# A minibinder for an Actinomycetes ImmA/IrrE family metallo-endopeptidase

Target sequence: MAAKIVDGVIFICASLTQAARRSALGHELEHIDRGSEHDIPDSWFRRKEEQAVDIIAARKLIELDDLVEALTWTRGLPDRECAWELWTDVHTLTVRIAHLTPDERRYLSNELERRQL

Starting binder: FDERRSVHVVVIMPDGDENVFTVLVRRYLDRHGRVKWEFAVLRVDRPGNSPLSPAQLLTARRRRDR

Predicted complex (target, then binder):
Amino acid sequence: MAAKIVDGVIFICASLTQAARRSALGHELEHIDRGSEHDIPDSWFRRKEEQAVDIIAARKLIELDDLVEALTWTRGLPDRECAWELWTDVHTLTVRIAHLTPDERRYLSNELERRQL
Amino acid sequence: FDERRSVHVVVIMPDGDENVFTVLVRRYLDRHGRVKWEFAVLRVDRPGNSPLSPAQLLTARRRRDR
């Protein structure tokens, strides 16, 4: 178990890396901000809420220009090293990239091309 | 802008010990115009000397169990 919320208290496993703890904390904080820290009985609604939290938290944890810089360092590879540069885990990085807005995707593509990647 | 709040985080060690972290959650605009979301540990307390009451910890543990 990486992290969870019980009655407004965030529980985090000490065995997580610092980047994973930052990612987990951001995810749980988004649940608190959305009012969804309690279990959702229906699995479909729970899954949709988790997806929404993942997307919003990833956007807040990974600023777009920081993403450009991290990908520049890894020569365009969104790997574990890229995630470490962003102080986050690979899941959060994957979610961030998968849910770039059209404007963000255009900006990122242009910046990487300008940097010959 | 510069938005600040604090939260209490219980960190569970491999041996089952628990510590209560008071974490500053800060969201701000840096000098380059980038929005940052930073978390900083302000203090660490044992459960008996923490800002969380024993009842809050016990209730949270009961709901966490099973």

All structures and binding effects described here are computational predictions, not laboratory measurements.

## The binder's strands

What does V23F do in the binder's second strand? It is predicted to destabilize the complex severely. V23 only grazes target L25, and F23 yields no reliable placement of the binder. The ring may be too bulky, but no contacts can confirm this. The starting binder remains the template, the best design so far, on which each step builds.

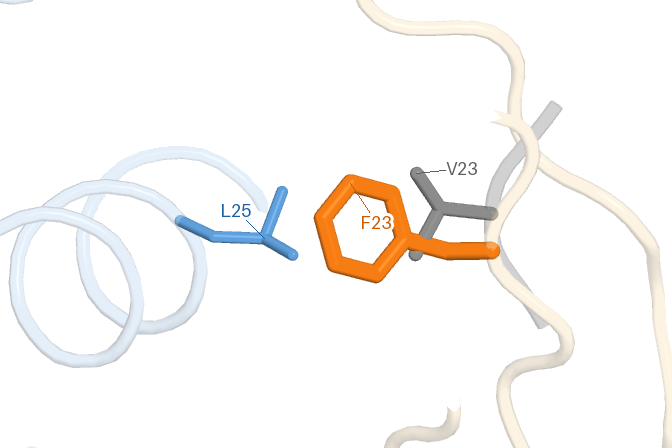
V23F beside target L25, with the old side chain in gray, the new one in orange and the target in blue. In every panel, a dashed line is a polar contact in that particular model; the text follows the consensus of the predictions, so the two can differ.

How does W37S fare in the third strand? The modelled interface deteriorates, and the swap is dropped. W37 rests against target G26, L29, K60 and L61. S37 instead hydrogen-bonds to target D33 and K60, while the binder shifts and its V7 and V25 leave target L29. The polar bonds apparently cannot replace the packing of a large ring.

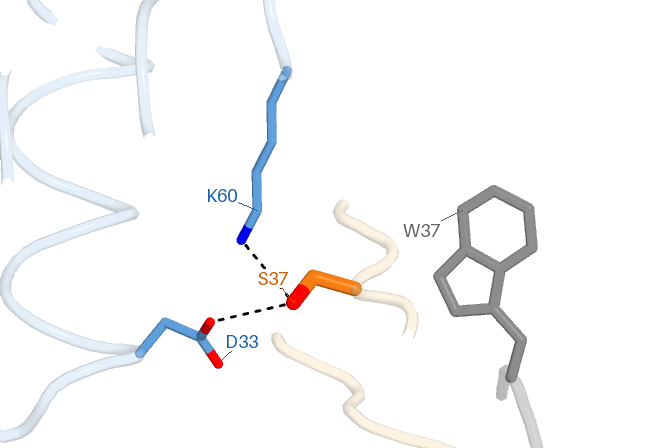
W37S with target D33 and K60, the old binder overlaid on the new pose.

What follows from R5H in the first strand? A large loss of stability is predicted, so R5 stays. Arginine forms a salt bridge with target D33, whereas the histidine variant cannot be placed with confidence. Being shorter and mostly uncharged, histidine is probably a poor partner for that aspartate.

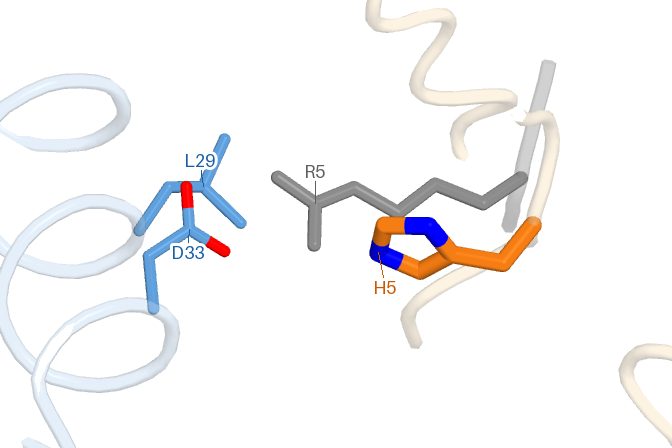
R5H with target L29 and D33.

What if V10A+V23A trims valines in the first and second strands? The pair is predicted to destabilize the complex and is set aside. Binder V10 lies against target V9 and F11, and its backbone hydrogen-bonds to target I10 and I12, pairing the strands. Binder V23 just brushes target L25. Alanine offers less nonpolar surface and favors strands less than valine, which may matter, but the variant's placement is uncertain and neither swap is tested alone.

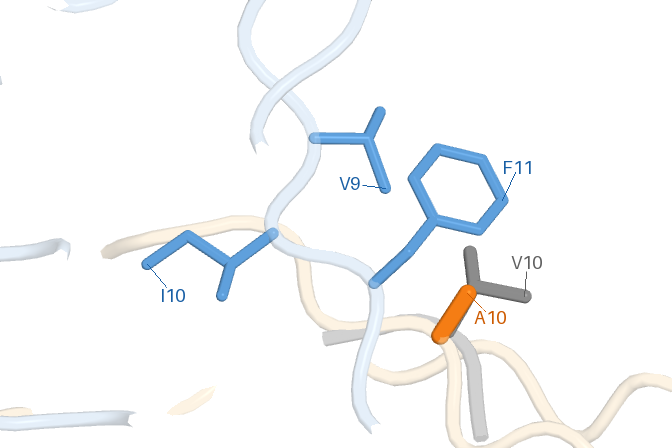
V10A with target V9, I10 and F11.

Where does H8E+F39H, in the first and third strands, lead? The modelled interface deteriorates, leaving the template unchanged. Binder H8 hardly meets the target, while E8 touches target V9 and pairs with the I10 backbone. Binder F39 spans target R22, L25, G26, L29 and L61, but H39 keeps only L25, and the binder moves. Lost hydrophobic packing is a plausible cause, although the effects of the two swaps cannot be separated.

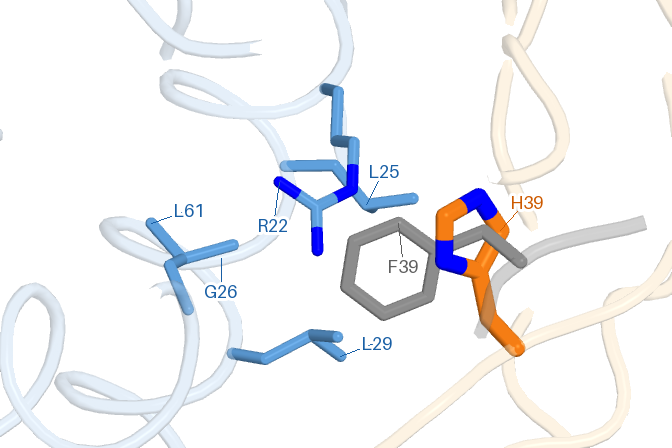
F39H with target R22, L25, G26, L29 and L61.

## The tail and the surface around target D33

What comes of R62P in the binder's C-terminal tail? The modelled interface improves, and this variant becomes the template. Neither R62 nor P62 holds a lasting contact with the target. The binder shifts, however: its H8 settles on target V9, its R34 pairs with target D65, and its A55 backbone bonds to target Q18, while its V9 leaves target I10. Proline restricts the backbone, so it may act indirectly by shaping the tail.

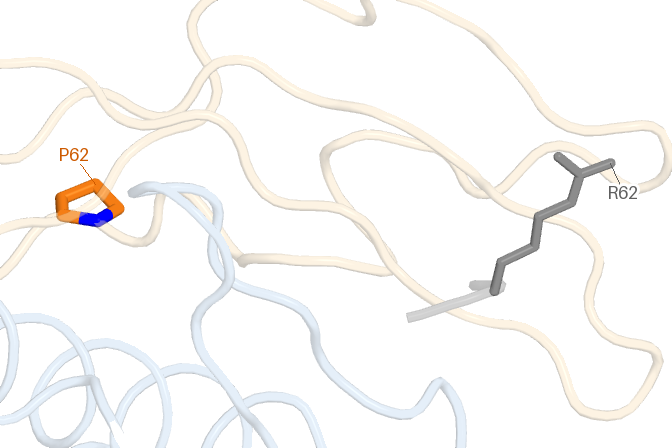
R62P, with the old binder overlaid on the new pose and no target residue near enough to draw.

How does the complex respond to W37R in the third strand? It is predicted to become far less stable, so W37 is retained. R37 still lies along target L29 and K60 and forms salt bridges with E30 and D33. Yet it gives up tryptophan's packing with target G26 and L61 and brings positive charge close to K60. As with serine, polar partners seem a poor exchange for the ring.

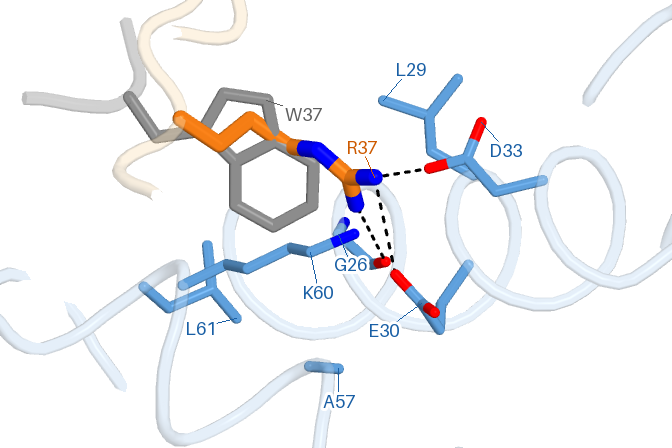
W37R with target G26, L29, E30, D33, A57, K60 and L61.

What about R5K+R61E, in the first strand and tail? Predicted stability is about the same, and the template stands. K5 preserves the salt bridge to target D33, suggesting that either long, positive side chain can serve. Binder R61 leans on target W87, whereas E61 only skims W84 and W87. That contact seems dispensable here, unless the swaps offset each other.

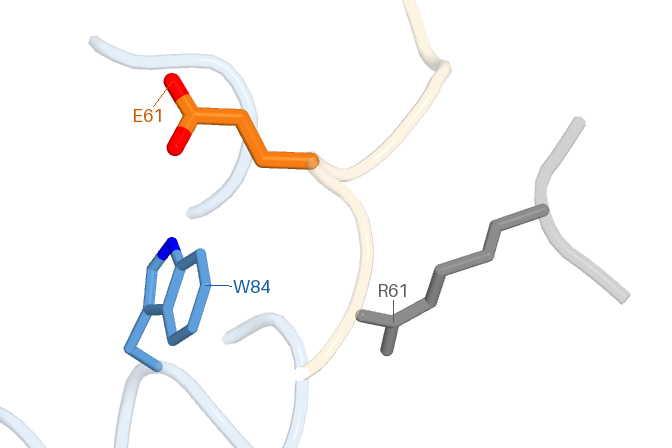
R61E with target W84, the old binder overlaid on the new pose.

What happens with R5Y+I12K, both in the first strand? The modelled interface deteriorates sharply, and neither swap is kept. Y5 has a hydrogen bond to target D33 in place of the salt bridge. K12, like isoleucine, touches target F11 and pairs with the backbone of target I12 and A14. Elsewhere, binder R27 picks up target D33, and binder R34 loses target E63 and D65. A need for positive charge at position 5 would fit the histidine and lysine results too, but I12K may share the responsibility.

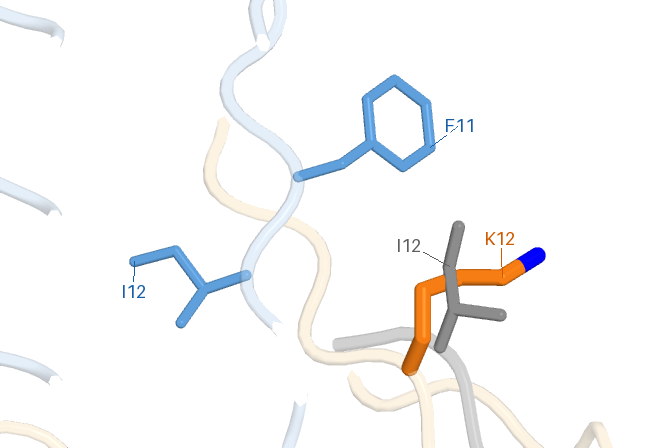
I12K with target F11 and I12.

## The paired strand and the patch around target K60

What is the effect of H8R in the first strand? It is predicted to stabilize the complex and joins the template. R8 does what H8 does in the preceding template, lying against target V9 and bonding to the I10 backbone. Binder V7 gains contact with target I10, but the contacts at position 8 do not explain the improvement.

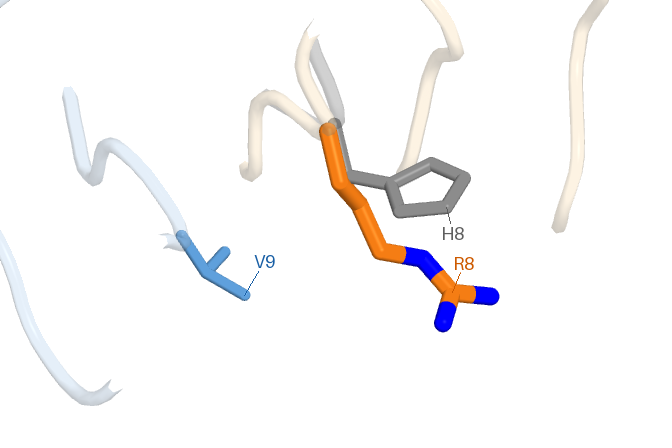
H8R with target V9.

How does R27E+K36Q, in the second and third strands, turn out? The modelled interface improves, and both swaps are carried forward. Where R27 simply rests on target K60, E27 forms a salt bridge with it, despite sitting near the negative target D33. Q36 gives up lysine's salt bridge to target D66, but hydrogen-bonds to the backbone of target R59 and E63 and fits against K60 and E63. Nearby, binder R31 takes over from R34 as the partner of target D65. Better charge matching and the amide's bonds could both contribute; neither is isolated here.

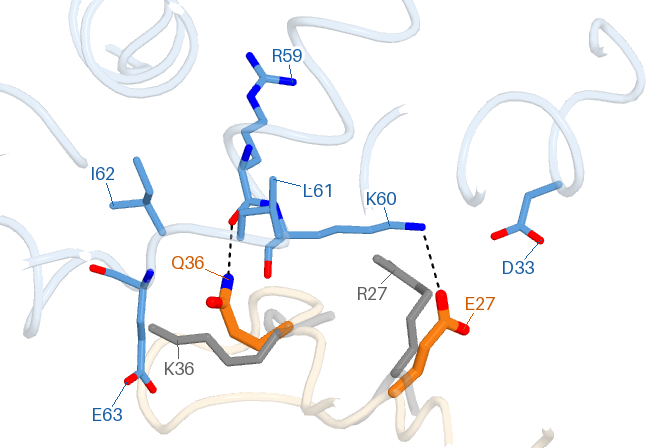
R27E+K36Q with target D33, R59, K60, L61, I62 and E63, the old binder overlaid on the new pose.

What does shortening a first-strand side chain with I12V do? The modelled interface is about as good as before, and the template keeps I12. Valine loses contact with target F11 but preserves the backbone hydrogen bonds to target I12 and A14. Strand pairing seems to matter more here than the extra carbon.

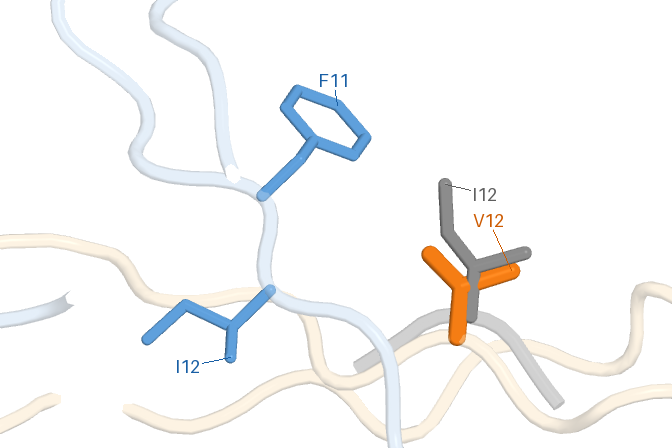
I12V with target F11 and I12.

And Q36W in the third strand? This swap is predicted to destabilize the complex greatly and is discarded. W36 still covers target K60 and E63, but glutamine's hydrogen bonds to the target backbone vanish, as does the salt bridge from binder E27 to target K60. The site appears to reward well-placed polar groups over bulk.

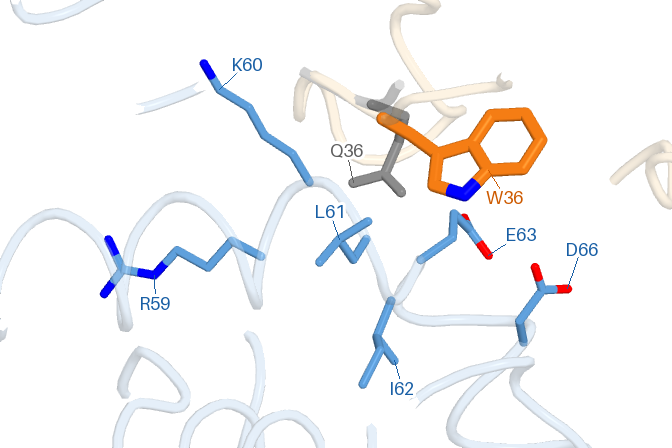
Q36W with target R59, K60, L61, I62, E63 and D66.

## The tail and the third strand

What results from R63N in the tail? Predicted stability holds roughly level, so the template is unchanged. R63 forms salt bridges with target E63 and D66, while N63 finds no regular partner. Such bridges may be worth little on a loop, where flexibility and competition from water can offset the attraction.

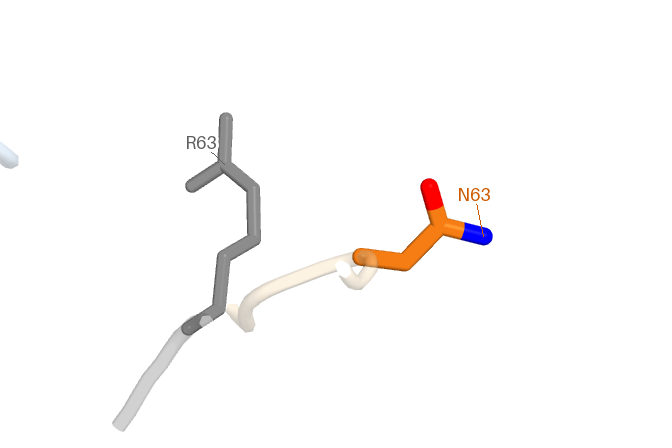
R63N, with the old binder overlaid on the new pose and no target residue within drawing range.

How does W37H in the third strand compare with the template? The modelled interface deteriorates, and tryptophan stays. H37 maintains contact with target L29 and K60, including the backbone hydrogen bond to K60, but no longer reaches G26, E30, A57 or L61. Together with the serine and arginine results, this suggests that the site needs a broad, largely nonpolar surface.

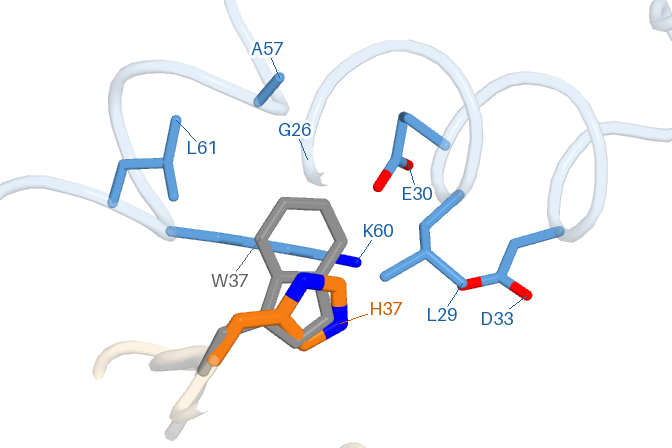
W37H with target G26, L29, E30, D33, A57, K60 and L61.

What does T59G+A60L do in the tail? The pair is predicted to stabilize the complex and enters the template. Beforehand, binder T59 sits against target Q18 and W87, and binder A60 scarcely reaches W87. Afterwards, both G59 and L60 hydrogen-bond to W87 through their backbones, and binder Q56 meets target Q18, although the contacts from binder F39 to target R22 and binder R63 to target D66 lapse. Glycine's flexibility may let the tail settle differently, but the gain belongs to the pair.

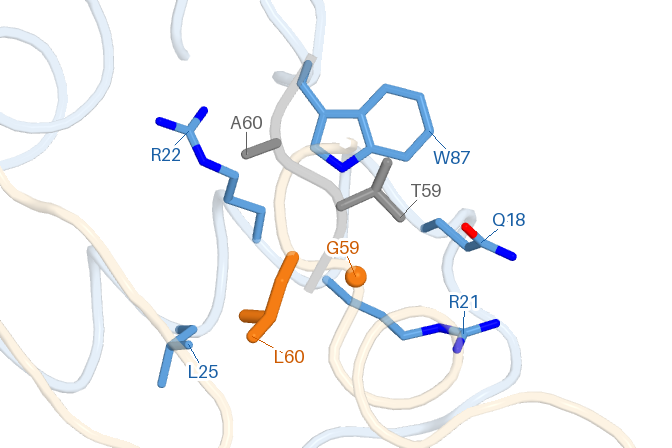
T59G+A60L with target Q18, R21, R22, L25 and W87, the old binder overlaid on the new pose.

Where does R34Q in the third strand leave the complex? Its predicted stability is essentially unchanged, and R34 remains. Arginine hydrogen-bonds to target T101 and forms a salt bridge with E104, whereas glutamine makes only glancing contact with E104. These polar contacts apparently add little on balance.

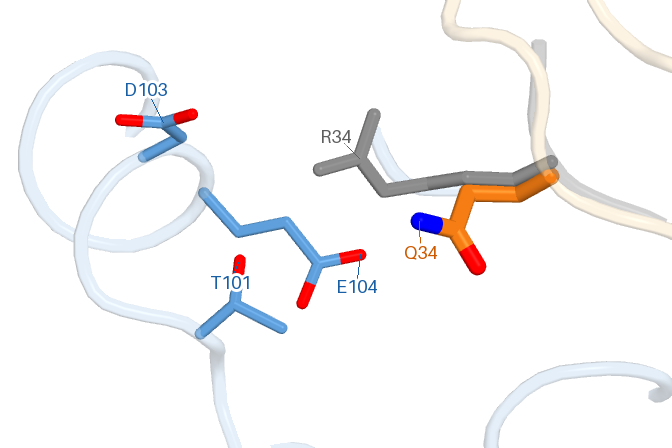
R34Q with target T101, D103 and E104.

## The whole interface

The best design in the series carries H8R+R27E+K36Q+T59G+A60L+R62P. Its interface is modelled with confidence, and the complex is predicted to be far more stable than with the starting binder.

Final binder: FDERRSVRVVVIMPDGDENVFTVLVREYLDRHGRVQWEFAVLRVDRPGNSPLSPAQLLGLRPRRDR

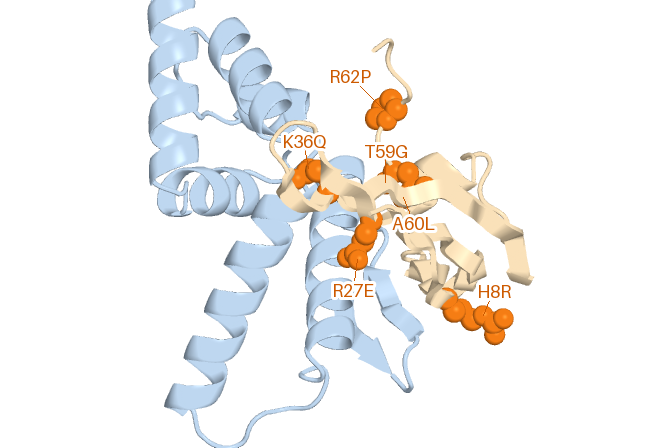
The final complex, with the target in pale blue, the binder in pale orange and side chains that differ from the start as orange spheres.

The predictions favor a binder whose first strand pairs with the target's strand, using the backbones of positions 8, 10 and 12 to bond to target I10, I12 and A14. Branched nonpolar side chains line this stretch, with isoleucine or valine serving at 12, and arginine is preferred to histidine at 8. Position 5 appears to need arginine or lysine opposite target D33.

Against the target's helices, the predictions favor tryptophan at binder position 37 and, less certainly, phenylalanine at 39. Around target K60, they favor an acidic residue at binder position 27 together with glutamine at 36, which reaches the target backbone. In the tail, they favor P62 and the G59 and L60 pair, all of which meet target W87 in the final model. The salt bridges of binder R34 and R63 seem optional.

The swaps to avoid, by these predictions, are smaller or charged residues at 37, bulky aromatics at 23 or 36, and loss of the positive charge at 5. Trimming positions 10 and 23 to alanine together is also disfavored.